Engineer: What is the starting design, and how does it sit on its target?

The target is a Cupin 2 conserved barrel domain protein from Fusobacteriales: MVIKSEKAEKMVSEKPRGGKGIIINNRYLDSHELDNNLQGFYVNELEPSGEIGYHMHEGEEEIYYVLEGNGIILDNGKEVPIEKGDVIYTKSGESHGMINTGKEPLKFIGFIVKK

The binder is a nanobody: AVQLQASGGGFVQPGGSLRLSCAASGFPFSRFAMGWFRQAPGKEREFVSAIDSDGGSTYYADSVKGRFTISRDNSKNTVYLQMNSLRAEDTATYYCARKFTSNEEYIGSAEIYTVWGQGTQVTVSS

In silico complex, binder last:
Amino acid sequence: MVIKSEKAEKMVSEKPRGGKGIIINNRYLDSHELDNNLQGFYVNELEPSGEIGYHMHEGEEEIYYVLEGNGIILDNGKEVPIEKGDVIYTKSGESHGMINTGKEPLKFIGFIVKK
Amino acid sequence: AVQLQASGGGFVQPGGSLRLSCAASGFPFSRFAMGWFRQAPGKEREFVSAIDSDGGSTYYADSVKGRFTISRDNSKNTVYLQMNSLRAEDTATYYCARKFTSNEEYIGSAEIYTVWGQGTQVTVSS
Repeated sequence: MVIKSEKAEKMVSEKPRGGKGIIINNRYLDSHELDNNLQGFYVNELEPSGEIGYHMHEGEEEIYYVLEGNGIILDNGKEVPIEKGDVIYTKSGESHGMINTGKEPLKFIGFIVKK
Repeated sequence: AVQLQASGGGFVQPGGSLRLSCAASGFPFSRFAMGWFRQAPGKEREFVSAIDSDGGSTYYADSVKGRFTISRDNSKNTVYLQMNSLRAEDTATYYCARKFTSNEEYIGSAEIYTVWGQGTQVTVSS
């Protein structure tokens, strides 16, 4: 099955996870369409100076893959710069937050796997 | 270079007062929440107080409520901690810190604070 990009559901939110600014989540898959532990698959765009607030994942894991732009992840209390090609893996019981430090949208794939 | 410099510590008798200052440089200070933490010898660093970026919301550990007041002056890039009715258990090194993201979760957890000052010693003894 091929899911064309124009069929992705565009979701716009402010202050994601209590952070700052606007995030666009383009949802290709969600848990209602899947017969497995994958909870969703997103292509996300975090605006310049935007933040995803620091939060913990419970009962699930999350993976980001950076497509474009620059930012900083707070990974379990450690600041780590991120750029195109980087993977961020957050296990159940772990926490992360993100800041877009660039002048362009920070674009990344995100997906969540239920434990 | 991002820097936080805490000052104003010293020796004081029980019941006395001190005012700590933390001067910030190298970042847009008015965009960030700030916090104070303290660490006594042989203990883990513990949360004391926090203030949001515009000064509208303040937070305090239960052990200092009603005795300590956090404030900020964004025109001077400075955060303050007024400490009144000091007790022996307030003896510690006091650190100011900059919070990473804007959200209120983890306000008392050191892991969301990513820039730290050198600290200033407060000693309360008779």

Analyst: All structures and binding outcomes here are computed, and none has been measured. Numbering runs sequentially along each chain, without an antibody scheme.

The binder leans mainly on CDR3. Its F100 lies against target I72, L74, E79 and I99, while its T101, S102 and N103 hydrogen-bond with target E51 and the backbone of G18 and Y54. Binder Y106, E111 and I112 gather around target Y54. In CDR1, R31 sits near target K20.

Engineer: What do F100->L and T114->H do in CDR3?

Analyst: This design is predicted to bind far worse. Leucine offers the target's hydrophobic patch less surface than the ring, and histidine replaces a threonine that touches target L74 and hydrogen-bonds to E79. No reliable pose emerges, so the new contacts are unknown. The start remains the working design.

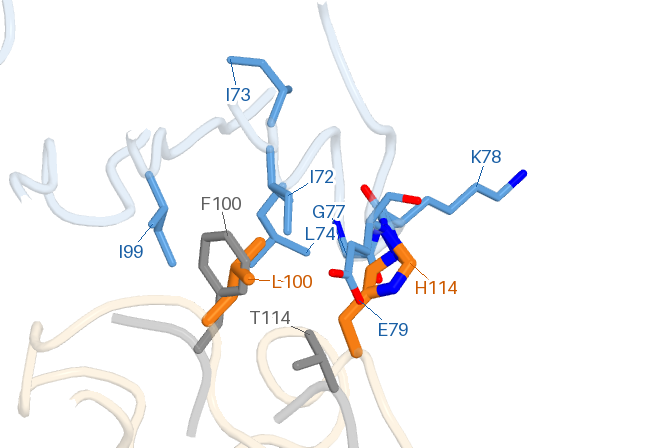
F100->L and T114->H near target I72, L74 and E79, with old side chains gray, new ones orange and target residues blue. In every panel, a dashed line is a polar contact in that particular model; a bond that most other predictions lack is treated as absent in the text.

Engineer: And R31->I in CDR1 with K99->L in CDR3?

Analyst: That pair is predicted to bind better and becomes the working design. Binder R31 puts a positive charge beside target K20, whereas I31 rests against target T101. Relief of that repulsion may help, though the swaps are not separated. Binder position 99 makes no lasting target contact either way. Elsewhere, binder T101 gains a hydrogen bond to target E51, while binder T114 loses touch with target L74.

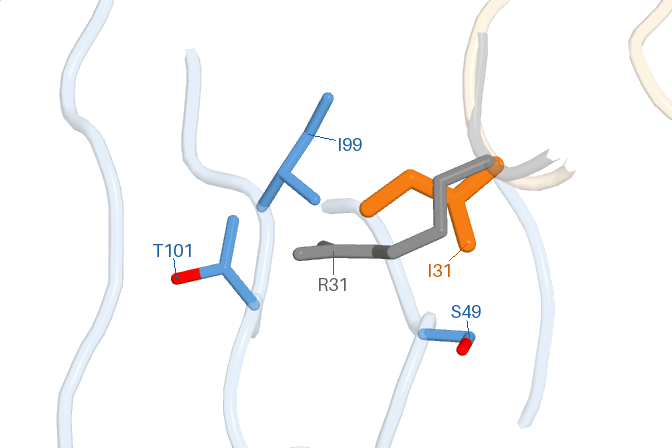
R31->I near target S49, I99 and T101, with the old binder laid onto the new pose.

Engineer: What about S53->D in CDR2 and R98->N in CDR3?

Analyst: Predicted binding is far worse, so neither stays. In the working design, binder R98 forms a salt bridge with target E79, which neutral asparagine cannot keep. Binder S53 only grazes target K20. An aspartate might suit that lysine, but there is no dependable pose to show it.

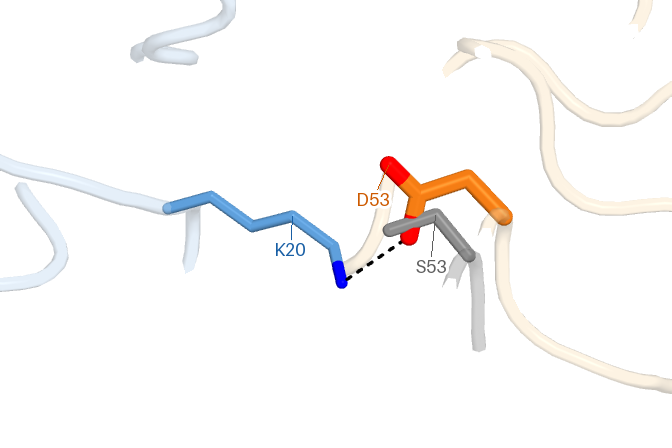
S53->D beside target K20.

Engineer: How does CDR3 take T101->A, S102->Y and Y106->M?

Analyst: The design is predicted to bind far worse and is dropped, its placement uncertain. Binder T101 and S102 both hydrogen-bond to target E51, and binder Y106 lies against target Y54. Losing two small hydroxyl side chains and an aromatic contact together probably undermines the loop's fit.

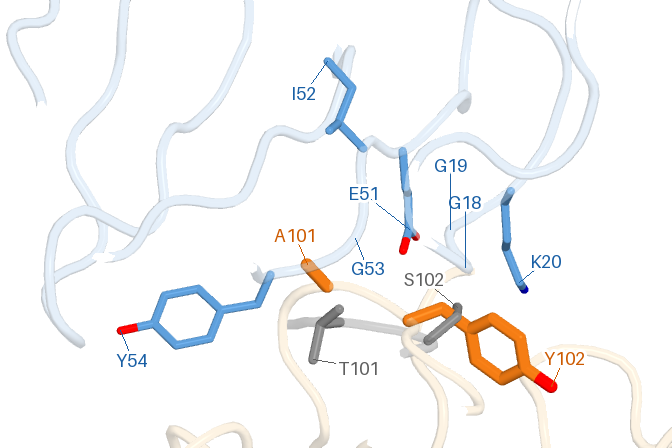
S102->Y and T101->A near target G19, E51 and Y54.

Engineer: Suppose I31->R comes with S102->F.

Analyst: It is predicted to bind far worse, with no settled pose, and the working design stands. Arginine replaces the isoleucine resting on target T101 and may restore the charge repulsion. Phenylalanine puts a bulky ring without a hydroxyl where serine fits against target G19 and E51.

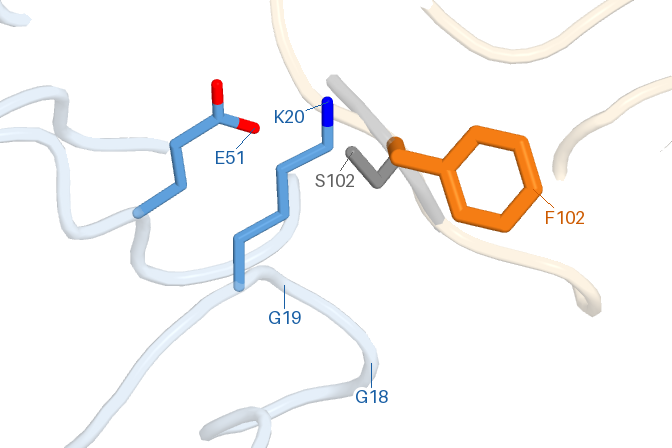
S102->F near target G18, G19 and E51.

Engineer: And I31->R with G56->D in CDR2?

Analyst: This too is predicted to bind far worse and is set aside. Binder G56 has no stable target contact, and the variant cannot be placed reliably. The cost could come from replacing I31 against target T101, or from losing glycine's backbone freedom.

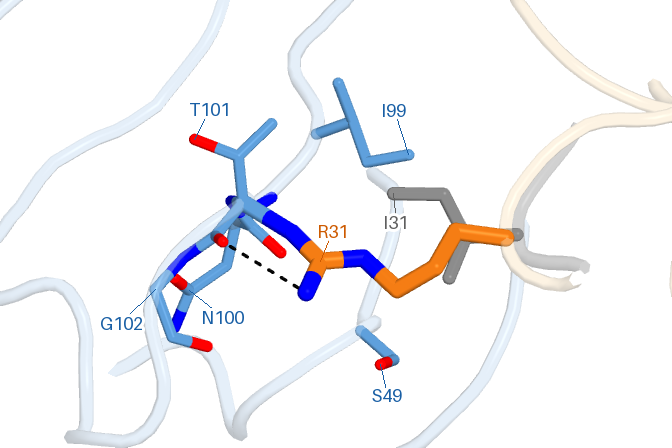
I31->R near target S49, I99 and T101.

Engineer: What happens with S102->F and N103->T?

Analyst: The pair is predicted to bind worse and is not kept. Binder F102 merely brushes target G18 and E51, without serine's hydrogen bonds. Binder T103 touches target G53 but loses asparagine's bonds to the backbone of R17, G18 and Y54. Binder T101 also loses its bond to target E51, suggesting that these polar contacts support one another.

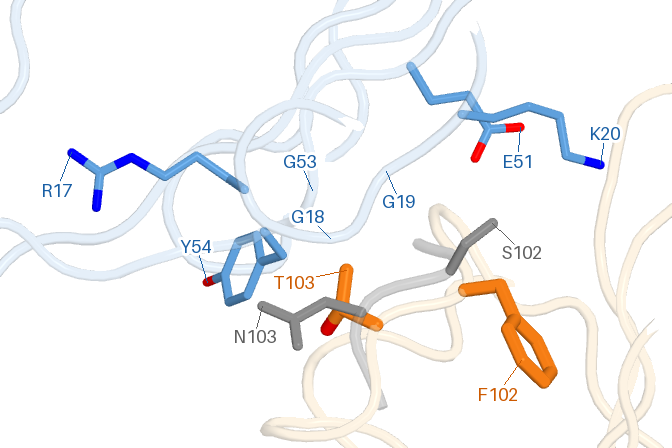
N103->T and S102->F among target R17, G18, E51, G53 and Y54.

Engineer: How about S53->E and I112->E?

Analyst: Far worse binding is predicted, and both are discarded. Binder S53 hardly reaches target K20, but I112 nestles against target Y54 and L74. A charge on that hydrophobic surface is plausibly costly, although no trustworthy pose shows where either glutamate goes.

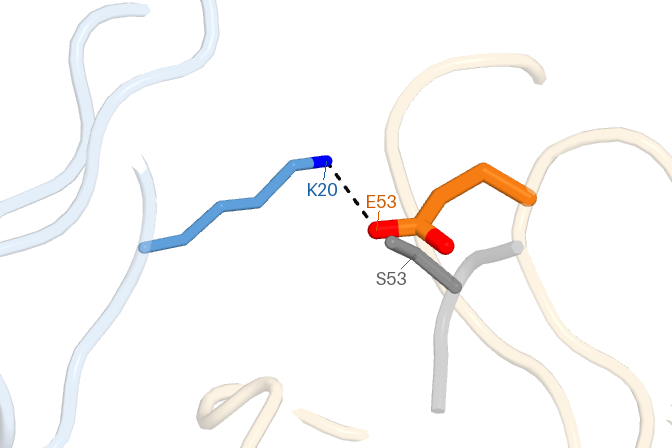
S53->E beside target K20.

Engineer: Then I31->R, G55->D and T101->V?

Analyst: Together they are predicted to bind far worse, leaving the working design unchanged. Valine has threonine's shape but lacks its hydroxyl, at a position that hydrogen-bonds to target E51 and the Y54 backbone. Binder G55 has no regular target partner. With arginine also back and the pose unresolved, no single swap can be blamed.

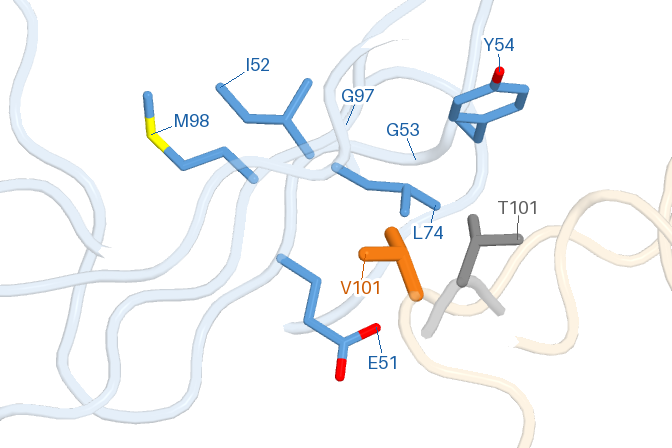
Binder T101->V near target E51, G53 and Y54.

Engineer: What of S30->F in CDR1 with F100->L and T114->H?

Analyst: This combination is predicted to bind far better and becomes the working design. Binder L100 keeps target L74 and E79 from phenylalanine's broader footprint. Binder H114 hydrogen-bonds to the backbone of target G77, replacing threonine's bond to E79. The binder's F32 now meets target I72, perhaps using room the smaller leucine leaves.

The same CDR3 pair is predicted to bind far worse in the starting design, so its effect seems to depend on binder F30, I31, L99 or some mix. F30 only skims target S49, where serine has no firm contact, so the contacts do not fully explain the reversal.

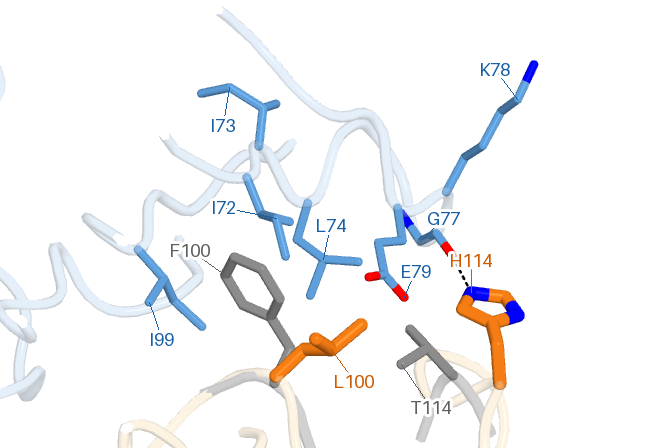
F100->L and T114->H near target I72, L74, G77 and E79.

Engineer: From there, what do S53->R and L100->Y give?

Analyst: A design predicted to bind far worse, which is dropped. Arginine brings positive charge to a position near target K20, and tyrosine adds bulk and a hydroxyl where leucine meets target L74 and E79. Either could explain the lack of a convincing pose.

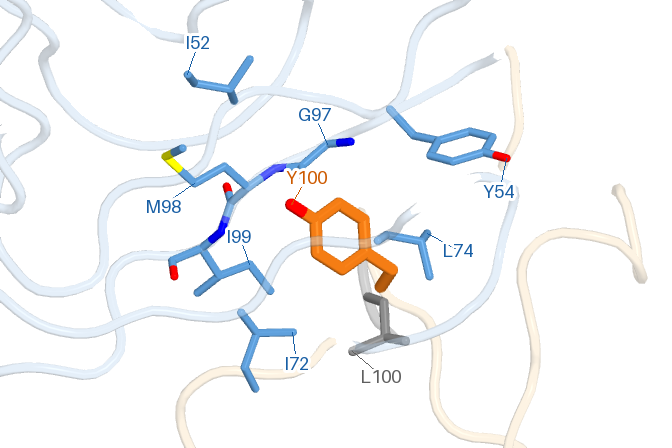
L100->Y near target Y54, I72, L74 and I99.

Engineer: And L100->W, S102->M and N103->Y?

Analyst: These are predicted to bind far worse, and none carries forward. All three side chains grow, and the serine and asparagine that bond to target E51 and the nearby backbone disappear. Crowding and lost hydrogen bonds are likely, but the new arrangement is uncertain.

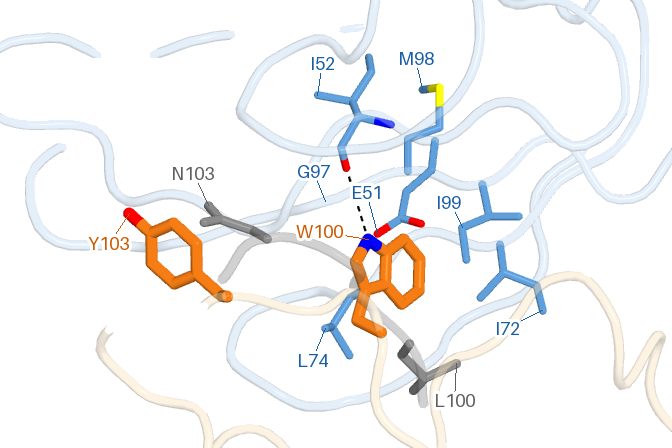
L100->W and N103->Y with target E51, I72, L74 and I99.

Engineer: What about D52->L and D54->N in CDR2?

Analyst: The binder is predicted to bind far worse, so the aspartates stay. Each forms a salt bridge with target K20 in the working design. Both replacements are neutral and no clear pose remains, which suggests that negative charge here helps anchor the binder.

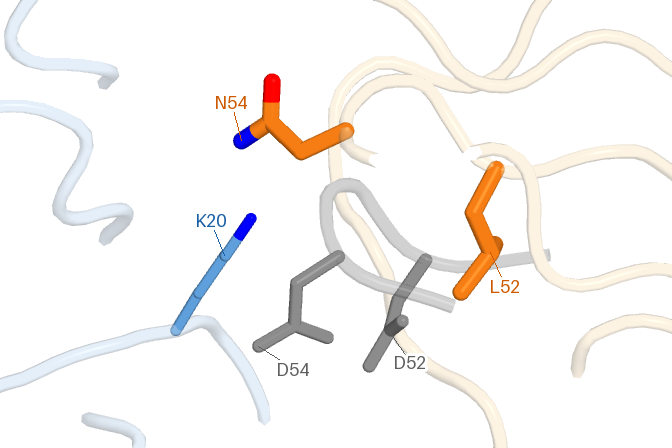
D52->L and D54->N beside target K20.

Engineer: How do L100->F and I112->G fare?

Analyst: They are predicted to bind far worse and are not adopted. Binder F100 lies against target Y54 and L74, but glycine gives up isoleucine's hold on target Y54, L74 and G77. Binder F32 leaves target I72, and both salt bridges to target K20 vanish, though binder S53 gains a hydrogen bond there. The disturbance appears to spread across the interface.

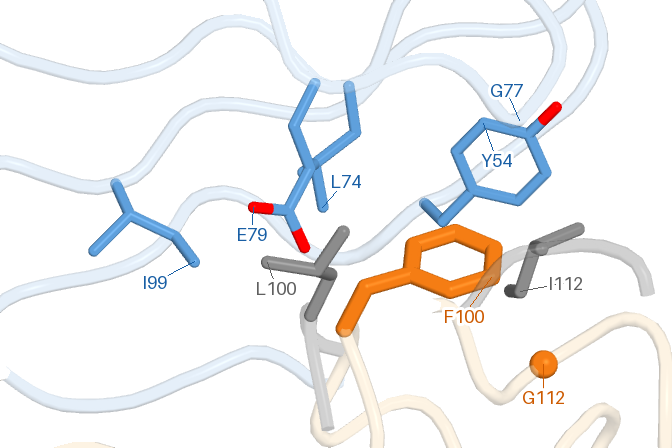
L100->F and I112->G near target Y54, L74 and G77.

Engineer: And I31->R with T101->Y?

Analyst: Binding is predicted to be far worse, and the working design holds. Binder I31 fits against target S49 and T101, where a long charged chain may sit poorly. Tyrosine is probably too large to reproduce threonine's bonds to target E51 and Y54. The variant has no credible placement to check this against.

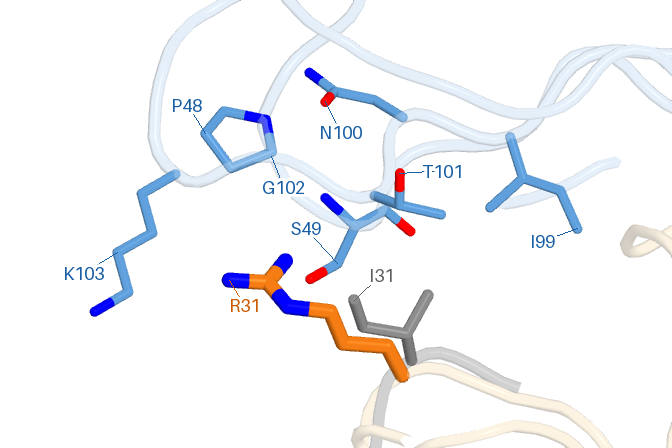
I31->R near target S49 and T101, with the variant laid onto the earlier design's pose.

Engineer: What comes of I31->R, L100->F and S102->G?

Analyst: That design is predicted to bind far worse and is left behind, with its pose undetermined. It replaces binder I31 against target S49, enlarges the side chain on target L74 and removes a hydroxyl facing target E51. Any of these could contribute.

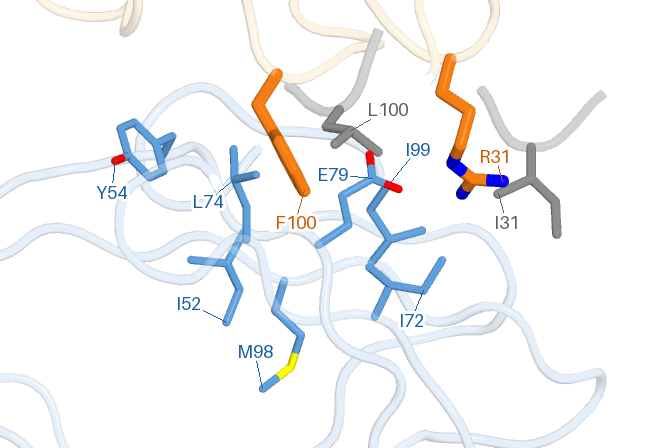
L100->F and I31->R with target Y54, I72, L74 and E79.

Engineer: Which design is best overall?

Analyst: The working design carrying S30->F, R31->I, K99->L, F100->L and T114->H. It is predicted to bind far better than the start, with a confidently modelled interface.

Its sequence is: AVQLQASGGGFVQPGGSLRLSCAASGFPFFIFAMGWFRQAPGKEREFVSAIDSDGGSTYYADSVKGRFTISRDNSKNTVYLQMNSLRAEDTATYYCARLLTSNEEYIGSAEIYHVWGQGTQVTVSS

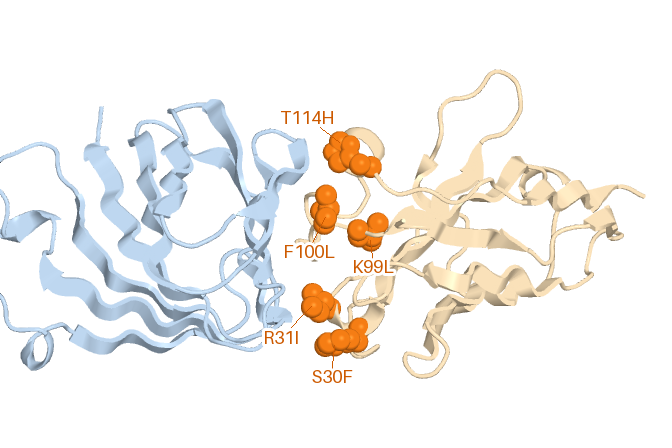
The whole final complex, with the target pale blue, the binder pale orange and side chains that differ from the start as orange spheres.

Engineer: So what does this target want from a binder?

Analyst: The predictions favor small polar side chains at binder T101, S102 and N103, bonding to target E51 and the backbone of R17, G18 and Y54. Around them, they favor hydrophobic contacts: binder I31 on target S49 and T101, binder F32 on target I72 and I99, and binder L100, Y106 and I112 across target L74 and Y54. Binder D52 and D54 pair with target K20, binder R98 pairs with target E79, and binder H114 reaches the target's G77 backbone.

They disfavor designs that put positive charge near target K20, remove those salt bridges, enlarge binder positions 101 to 103 or strip their polar groups, or replace binder I112 with a charge or glycine. These preferences are inferred from combined swaps, and context matters: binder L100 and H114 are favored here only alongside F30, I31 and L99.